Scientist: The target is a bacterial lytic transglycosylase: MTEFYYCDFWFGAKKSARNIISESEAQSRHESQARYTVLVGSPTTPSAIVDVLLDKDMIGVDFLDEHLRERLTYQFQQVAPGNLFLSMAVHRTFDEKSDSIAEGTSYLFNEDGRLTITRENFSPHHLEESSTTHDPTGNYEPVPVFGHYSGLIAEER

The starting design is a 67-residue minibinder: MTLILKFMKELLELVNNPEVKKVYGDAVEEYEEIKKENEKKGDSPYELFMASIAIYLFLYLAWARNQ

In silico complex, binder last:
Amino acid sequence: MTEFYYCDFWFGAKKSARNIISESEAQSRHESQARYTVLVGSPTTPSAIVDVLLDKDMIGVDFLDEHLRERLTYQFQQVAPGNLFLSMAVHRTFDEKSDSIAEGTSYLFNEDGRLTITRENFSPHHLEESSTTHDPTGNYEPVPVFGHYSGLIAEER
Amino acid sequence: MTLILKFMKELLELVNNPEVKKVYGDAVEEYEEIKKENEKKGDSPYELFMASIAIYLFLYLAWARNQ
């Protein structure tokens, strides 16, 4: 059973939450479309972070590794009432025992099927960019009901 | 190549905007911490971009798109 905790903001660089809030406060924010953050599995060592900004048509998801580094980031945009579209994904690999990024790959998805992929290595620096197409139907997710984030925190898409 | 340069320019404009700092100070503070760490590691603009792109998208969607 996945436990959810809530806060005002997760500082990825500091690896800590700002102001843990109660479930009832988070639910109130969800229903009034105020900002809140979900900490998946633990308030101090979450496996994932969900930033909920529905008044701005956005939900962000960060998946953390065992060192609380952001190994995968999703950005969902609300493109119609109740319907989110995964518009960007960023995957990162890290130097083994530091927060230094070894390689990063970004995916920019469009609803029309256009996909831009940018791959960047940092030691030595190398950048590749390409454009292709993809089937966008798998990028859609319903806006979650409070407490139900399984569709957003699924890594395999 | 133009995608990264565009994002970095837009990110710098957003984090230096005083109205953005007032409303989204937590996100700007996160960016400043990322920038400080990047400066310690050789100040690579490309590493800064990859480390901060989630903050860029947060600010762009929350602020710039809604202006």

Where do they meet?

Colleague: All the structures and binding outcomes here are predicted, not measured. Binder helix 4 lies across target strands bearing Leu53, Met58, Met88 and Val90, and reaches the target's Phe122 loop. Helix 3 brings acidic side chains to the target's Phe9, Phe11, Lys14, Arg18 and Arg35, while helix 1 touches target Leu127.

Scientist: What happens with Y24T, E33V and R65K?

Colleague: Computed binding goes down sharply. In helix 3, binder Glu33 rests against target Lys14, while binder Tyr24 and Arg65 only graze the target. Valine is shorter than glutamate and less suited to a helix, which may matter, but the variant has no reliable pose to show the cause.

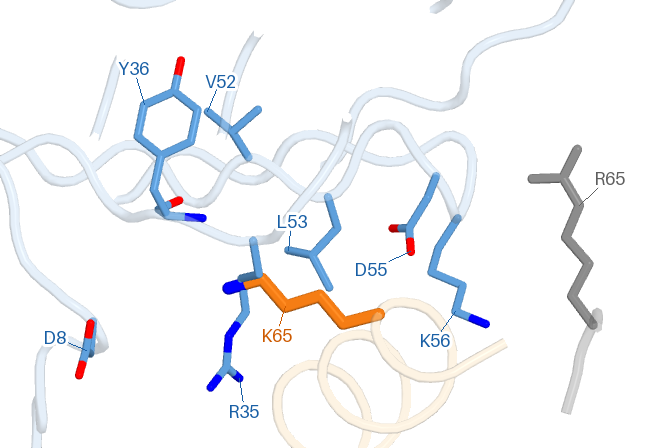
R65K, overlaid on the earlier pose near target Asp55 and Lys56, with the old side chain gray, the new one orange and target residues blue. Throughout, dashed lines are the polar contacts of just the one model drawn; a bond that most other predictions lack is treated as absent in the text.

Scientist: And E33Q, Y46K and I53V?

Colleague: That variant is a poorer predicted binder than the start. In helix 4, Tyr46 lies against target Glu120, Phe122 and His125, and Ile53 against target Met88 and Val90. Losing a ring and trimming a hydrophobic side chain could loosen both patches, though the new contacts are uncertain.

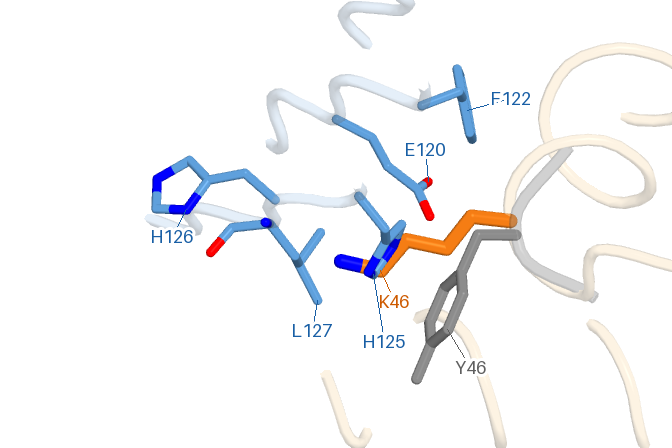
Y46K, overlaid on the earlier pose near target Glu120, Phe122 and His125.

Scientist: What does L3H do alone?

Colleague: Predicted affinity is lower. Leu3, in helix 1, only brushes target Leu108 and Glu129, and the variant cannot be placed with confidence, so contacts explain little. The position may prefer a nonpolar side chain.

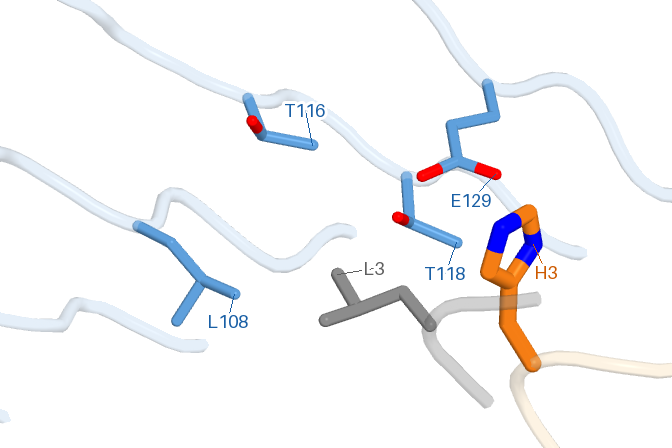
L3H beside target Leu108, Thr116, Thr118 and Glu129.

Scientist: How about F7Q, E33Y and K41N?

Colleague: Computed binding goes up greatly, making this the current lead. Where binder Glu33 meets only target Lys14, Tyr33 covers Phe11 and Ala13 too. Binder Ile34 also reaches Ala13, although the salt bridges from binder Asp26 to target Arg18 and binder Glu29 to target Lys14 disappear. Binder positions 7 and 41 have little or no contact, so the ring's broader packing is a plausible cause, but it is not isolated.

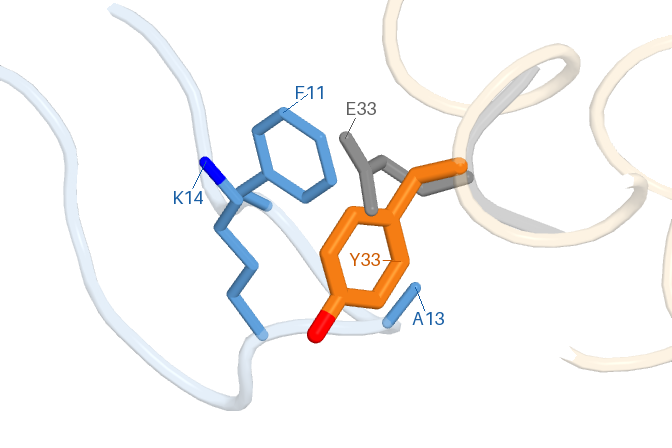
E33Y beside target Phe11, Ala13 and Lys14.

Scientist: From there, what about E29I, Y33W and A62L?

Colleague: By the model, it is much less likely to bind, and its placement is unresolved. Isoleucine cannot keep the salt bridge that binder Glu29 now makes with target Arg18. Tryptophan might fit the Tyr33 patch badly, and leucine might crowd target Lys56, which binder Ala62 skims.

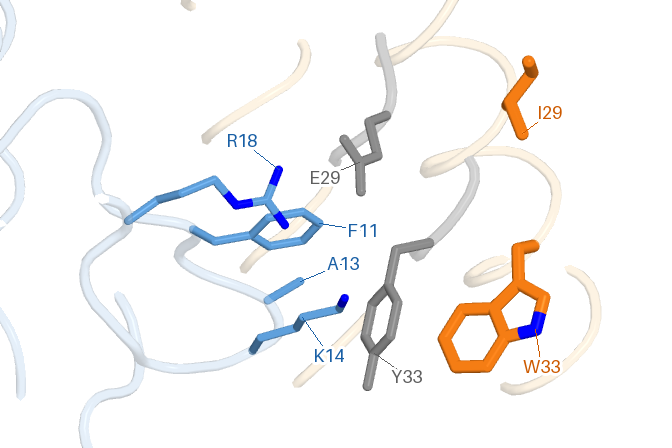
Y33W and E29I, overlaid on the earlier pose near target Phe11, Ala13, Lys14 and Arg18.

Scientist: And N66Y?

Colleague: It comes out far behind in the prediction. Asn66, at the end of helix 4, hardly touches target Lys56, and no dependable pose emerges with tyrosine. The contacts leave so large a drop unexplained.

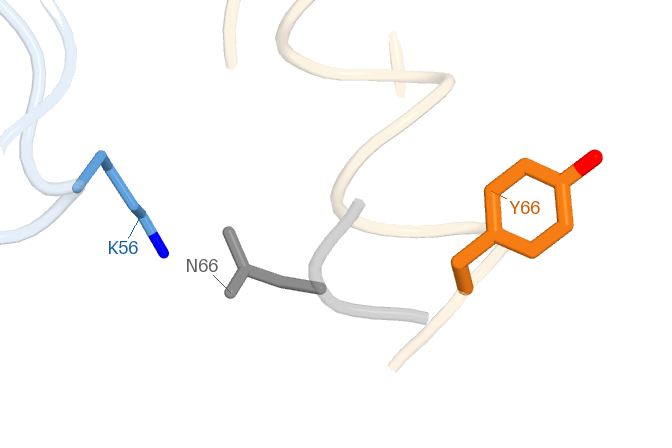
N66Y, overlaid on the earlier pose near target Lys56.

Scientist: What follows from D26E, E30Q and A51G?

Colleague: Predicted affinity is far lower. In the current lead, Asp26 pairs with target Arg35, and Glu30 hydrogen-bonds to the backbone of target Gly12 and Ala13. Altering length or charge could upset these links, and glycine could destabilize helix 4. Without a credible pose, these remain inferences.

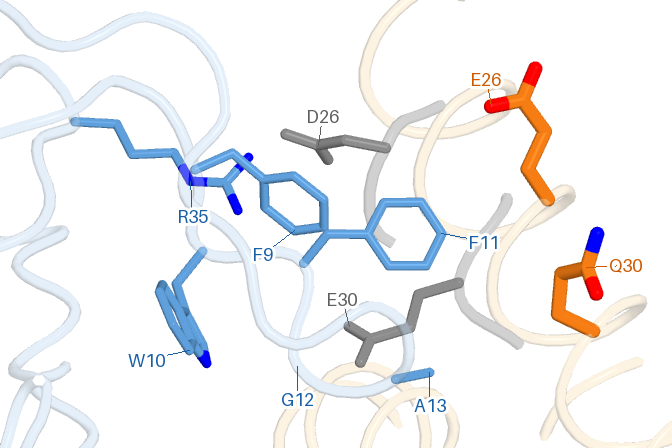
E30Q and D26E, overlaid on the earlier pose near target Phe9, Gly12, Ala13 and Arg35.

Scientist: How do E29D, Y33L and I53S fare?

Colleague: They make a much poorer predicted binder, with no settled position on the target. The substitutions shorten the acid facing target Arg18, remove the ring on target Phe11, and put a small polar group where binder Ile53 meets target Met88 and Val90. Any of these could contribute.

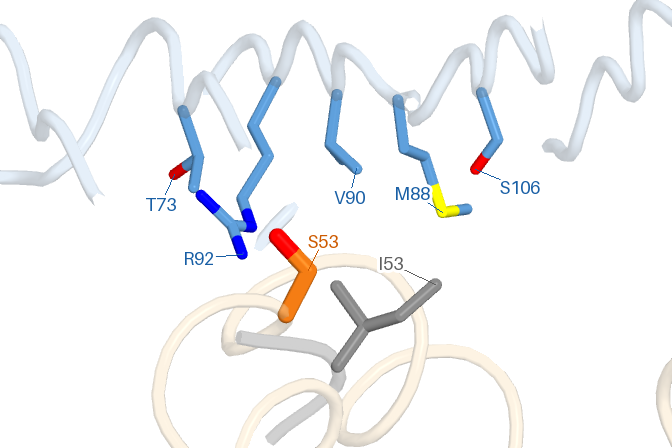
I53S, overlaid on the earlier pose near target Met88 and Val90.

Scientist: And D26E, Y33E and Y46V?

Colleague: Computed binding goes down steeply. The binder gives up Tyr33 on the target's Phe11 patch and Tyr46 on target Phe122 and His125, while the acid paired with target Arg35 lengthens. Lost aromatic packing is a reasonable guess, but the new arrangement is unclear.

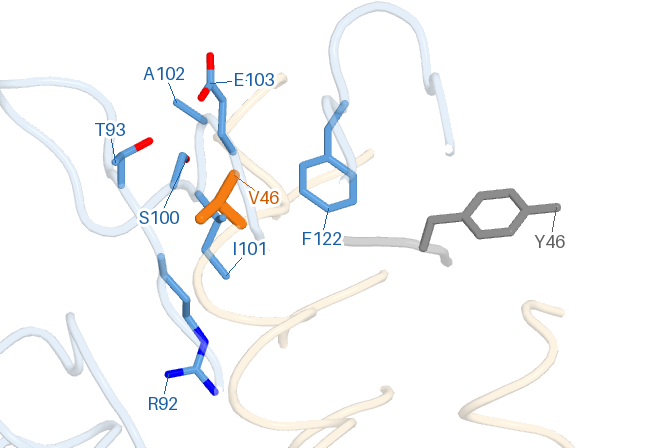
Y46V, overlaid on the earlier pose near target Arg92, Ile101 and Phe122.

Scientist: What about Y46H by itself?

Colleague: The model makes it far less likely to bind and offers no trustworthy pose. This isolates binder position 46, suggesting that target Phe122 and His125 suit tyrosine's larger ring better than the smaller, more polar histidine.

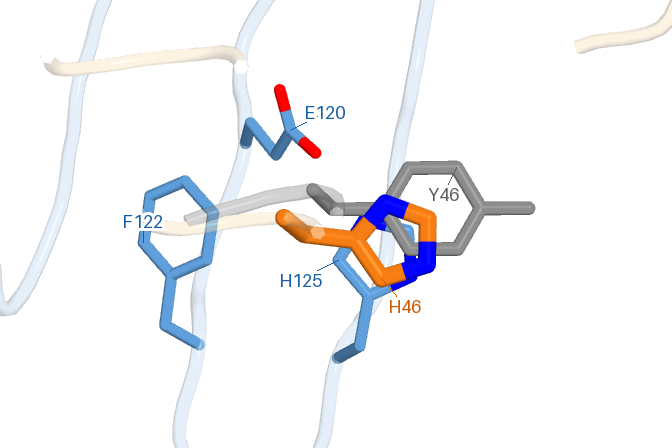
Y46H beside target Glu120, Phe122 and His125.

Scientist: What do M50E, L57F and L61F do in helix 4?

Colleague: Together they come out far behind in the prediction. Binder Met50 nestles against target Ile101, Gly104 and Phe122. Glu50 gains a salt bridge to target Arg92, but loses the backbone hydrogen bond to it and the Gly104 contact, and sits near the like charge of target Glu120. Binder Phe57 loses leucine's contact with target Gln75, while Phe61 trades Gln75 for target Leu108. Repulsion and disturbed packing may outweigh the new bridge.

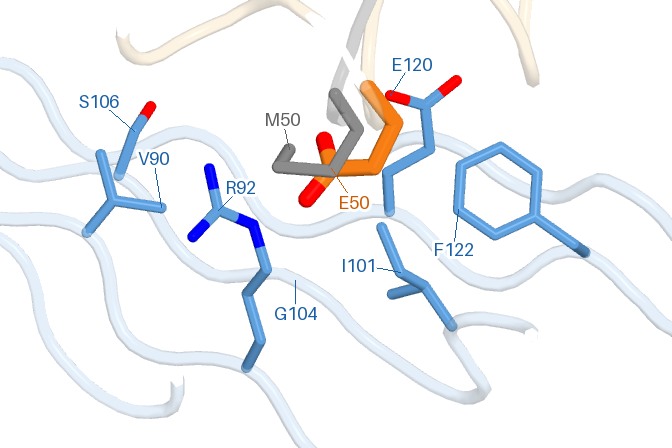
M50E beside target Arg92, Ile101, Glu120 and Phe122.

Scientist: And E29D alone?

Colleague: Predicted affinity is much lower. Binder Glu29 lies on target Phe11 and pairs with target Arg18. Aspartate keeps the charge but is one carbon shorter, so reach probably matters, though its contacts are undetermined. This substitution could by itself account for the earlier drop alongside Y33L and I53S.

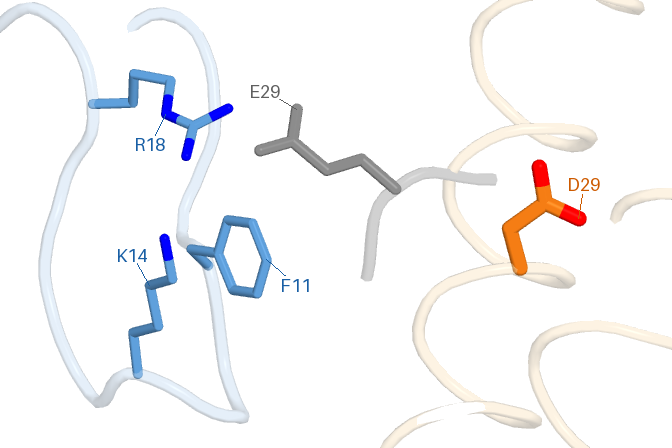
E29D, overlaid on the earlier pose near target Phe11, Lys14 and Arg18.

Scientist: And L61F alone?

Colleague: It is a better predicted binder and becomes the current lead. Binder Phe61 keeps leucine's partners, target Met58, Gln75 and Gln77, and may fill that surface more fully, although binder Ile53 loses touch with target Met88. The earlier loss with L61F therefore seems to stem from M50E, L57F or the combination.

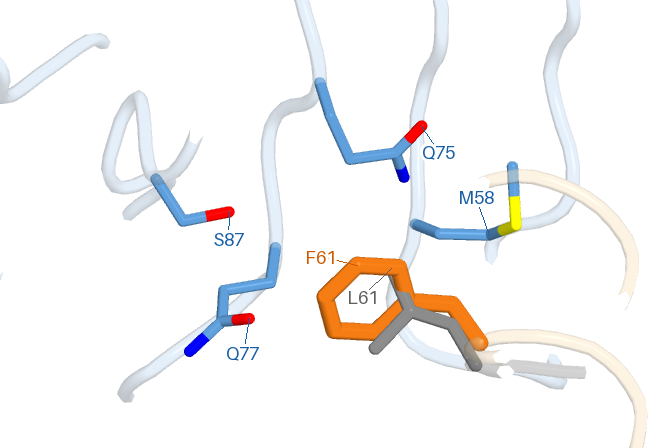
L61F beside target Met58, Gln75, Gln77 and Ser87.

Scientist: What comes of adding I4H, E47W and F58D?

Colleague: Computed binding goes down a long way. Binder His4 adds hydrogen bonds to target Ser106 and Glu120, and Trp47 extends from target Phe122 onto Ser100 and Ile101. But binder Phe58's packing against target Arg35, Leu53 and Met58 vanishes, leaving Asp58 near target Asp51, and binder Asp26 switches from target Arg35 to Arg18. Exchanging a packed ring for a repelled charge plausibly outweighs the additions.

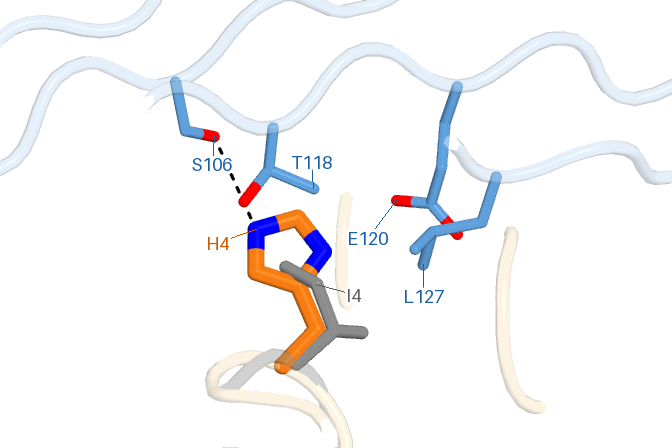
I4H beside target Ser106, Thr118, Glu120 and Leu127.

Scientist: How about Y46D, L57V and F61N?

Colleague: That variant is much less likely to bind, by the model. Binder Asp46 hydrogen-bonds to target His125 but approaches the negative Glu120, and binder Val57 no longer reaches target Met88. Binder Asn61 replaces packing on target Gln75 and Gln77 with hydrogen bonds. The polar links apparently cannot repay the lost nonpolar surface.

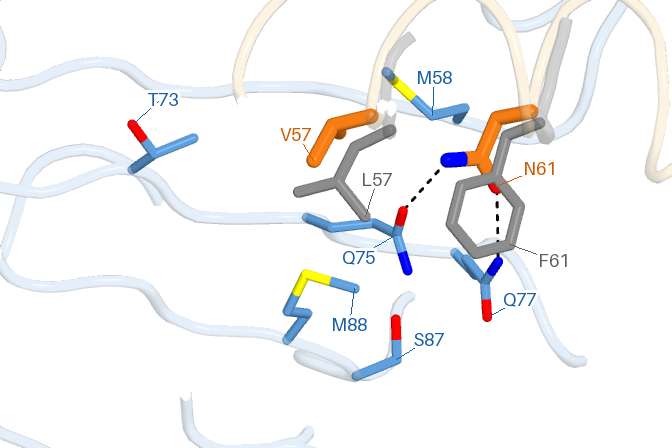
F61N and L57V beside target Met58, Gln75, Gln77 and Met88.

Scientist: What does N38Y do?

Colleague: Predicted affinity is about the same, so the current lead stays. Asn38, in helix 3, has no consistent partner, and tyrosine merely skims target Asp99 and Ile101. Elsewhere, binder Tyr24 gains target Leu53 while binder Arg65 loses its hydrogen bond to target Lys56. Position 38 seems peripheral.

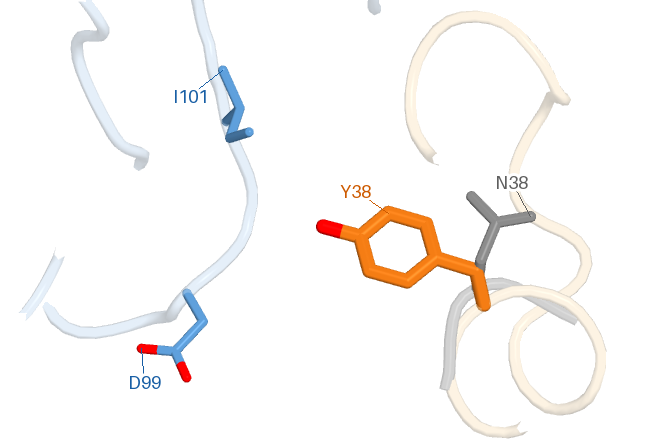
N38Y beside target Asp99 and Ile101.

Scientist: And N41K, D43K and R65L?

Colleague: This variant comes out ahead in the prediction and becomes the current lead. In a binder loop, Lys43 hydrogen-bonds to target Ser100, which Asp43 only grazes, while Lys41 has no steady partner. Binder Leu65 gives up arginine's hydrogen bonds to target Gln77 and the backbone of Lys56 and Asp57, yet binder Tyr24 and Asn66 settle against target Leu53 and Lys56, respectively. No single substitution can take the credit.

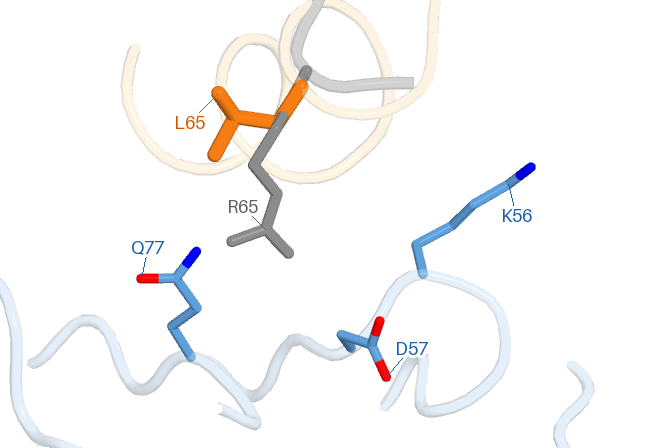
R65L beside target Lys56, Asp57 and Gln77.

Scientist: What about E29F, M50A and F61N?

Colleague: It is a far poorer predicted binder, without a convincing pose. The binder loses the charge that pairs with target Arg18, the long side chain against target Ile101 and Phe122, and the ring on target Met58. Each loss could matter.

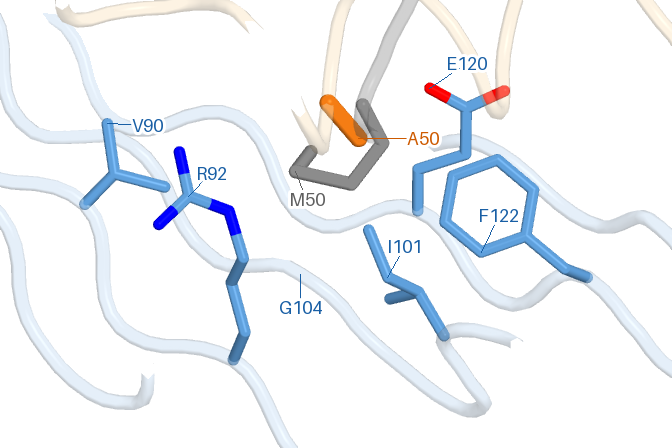
M50A beside target Arg92, Ile101, Gly104 and Phe122.

Scientist: Which design is best overall?

Colleague: The one carrying F7Q, E33Y, D43K, L61F and R65L, with position 41 back to its starting lysine. Its predicted affinity is far higher than the start's, and its interface is modelled with confidence.

Its sequence is: MTLILKQMKELLELVNNPEVKKVYGDAVEEYEYIKKENEKKGKSPYELFMASIAIYLFLYFAWALNQ

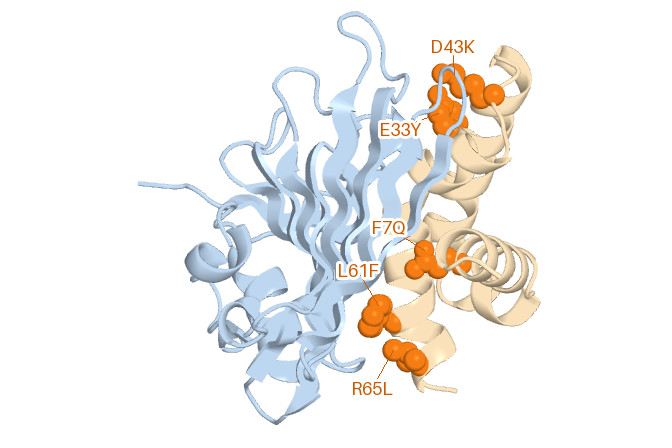
The final complex, with the target pale blue, the binder pale orange and side chains that differ from the start as orange spheres.

Scientist: So what does this target want from a binder?

Colleague: The predictions favor a broad, largely nonpolar face on helix 4: Tyr46 by target His125, Met50 on target Ile101 and Phe122, Ile53 and Leu57 over target Val90 and Met88, and Phe58 and Phe61 around target Met58. On helix 3, they favor Tyr33 on target Phe11, Asp26 and Glu29 paired with target Arg35 and Arg18, and Glu30 hydrogen-bonded to the target backbone. The clearest evidence, from single substitutions, supports the binder's Leu3, Glu29, Tyr46, Phe61 and Asn66. The rest depends on contacts and grouped changes.

They argue against shortening binder Glu29, shrinking the packed side chains, or putting histidine at 3 or tyrosine at 66. Acids at binder positions 46, 50 and 58, which face target Glu120 or Asp51, also appear only in much poorer predicted binders, even when those variants gain hydrogen bonds or a salt bridge.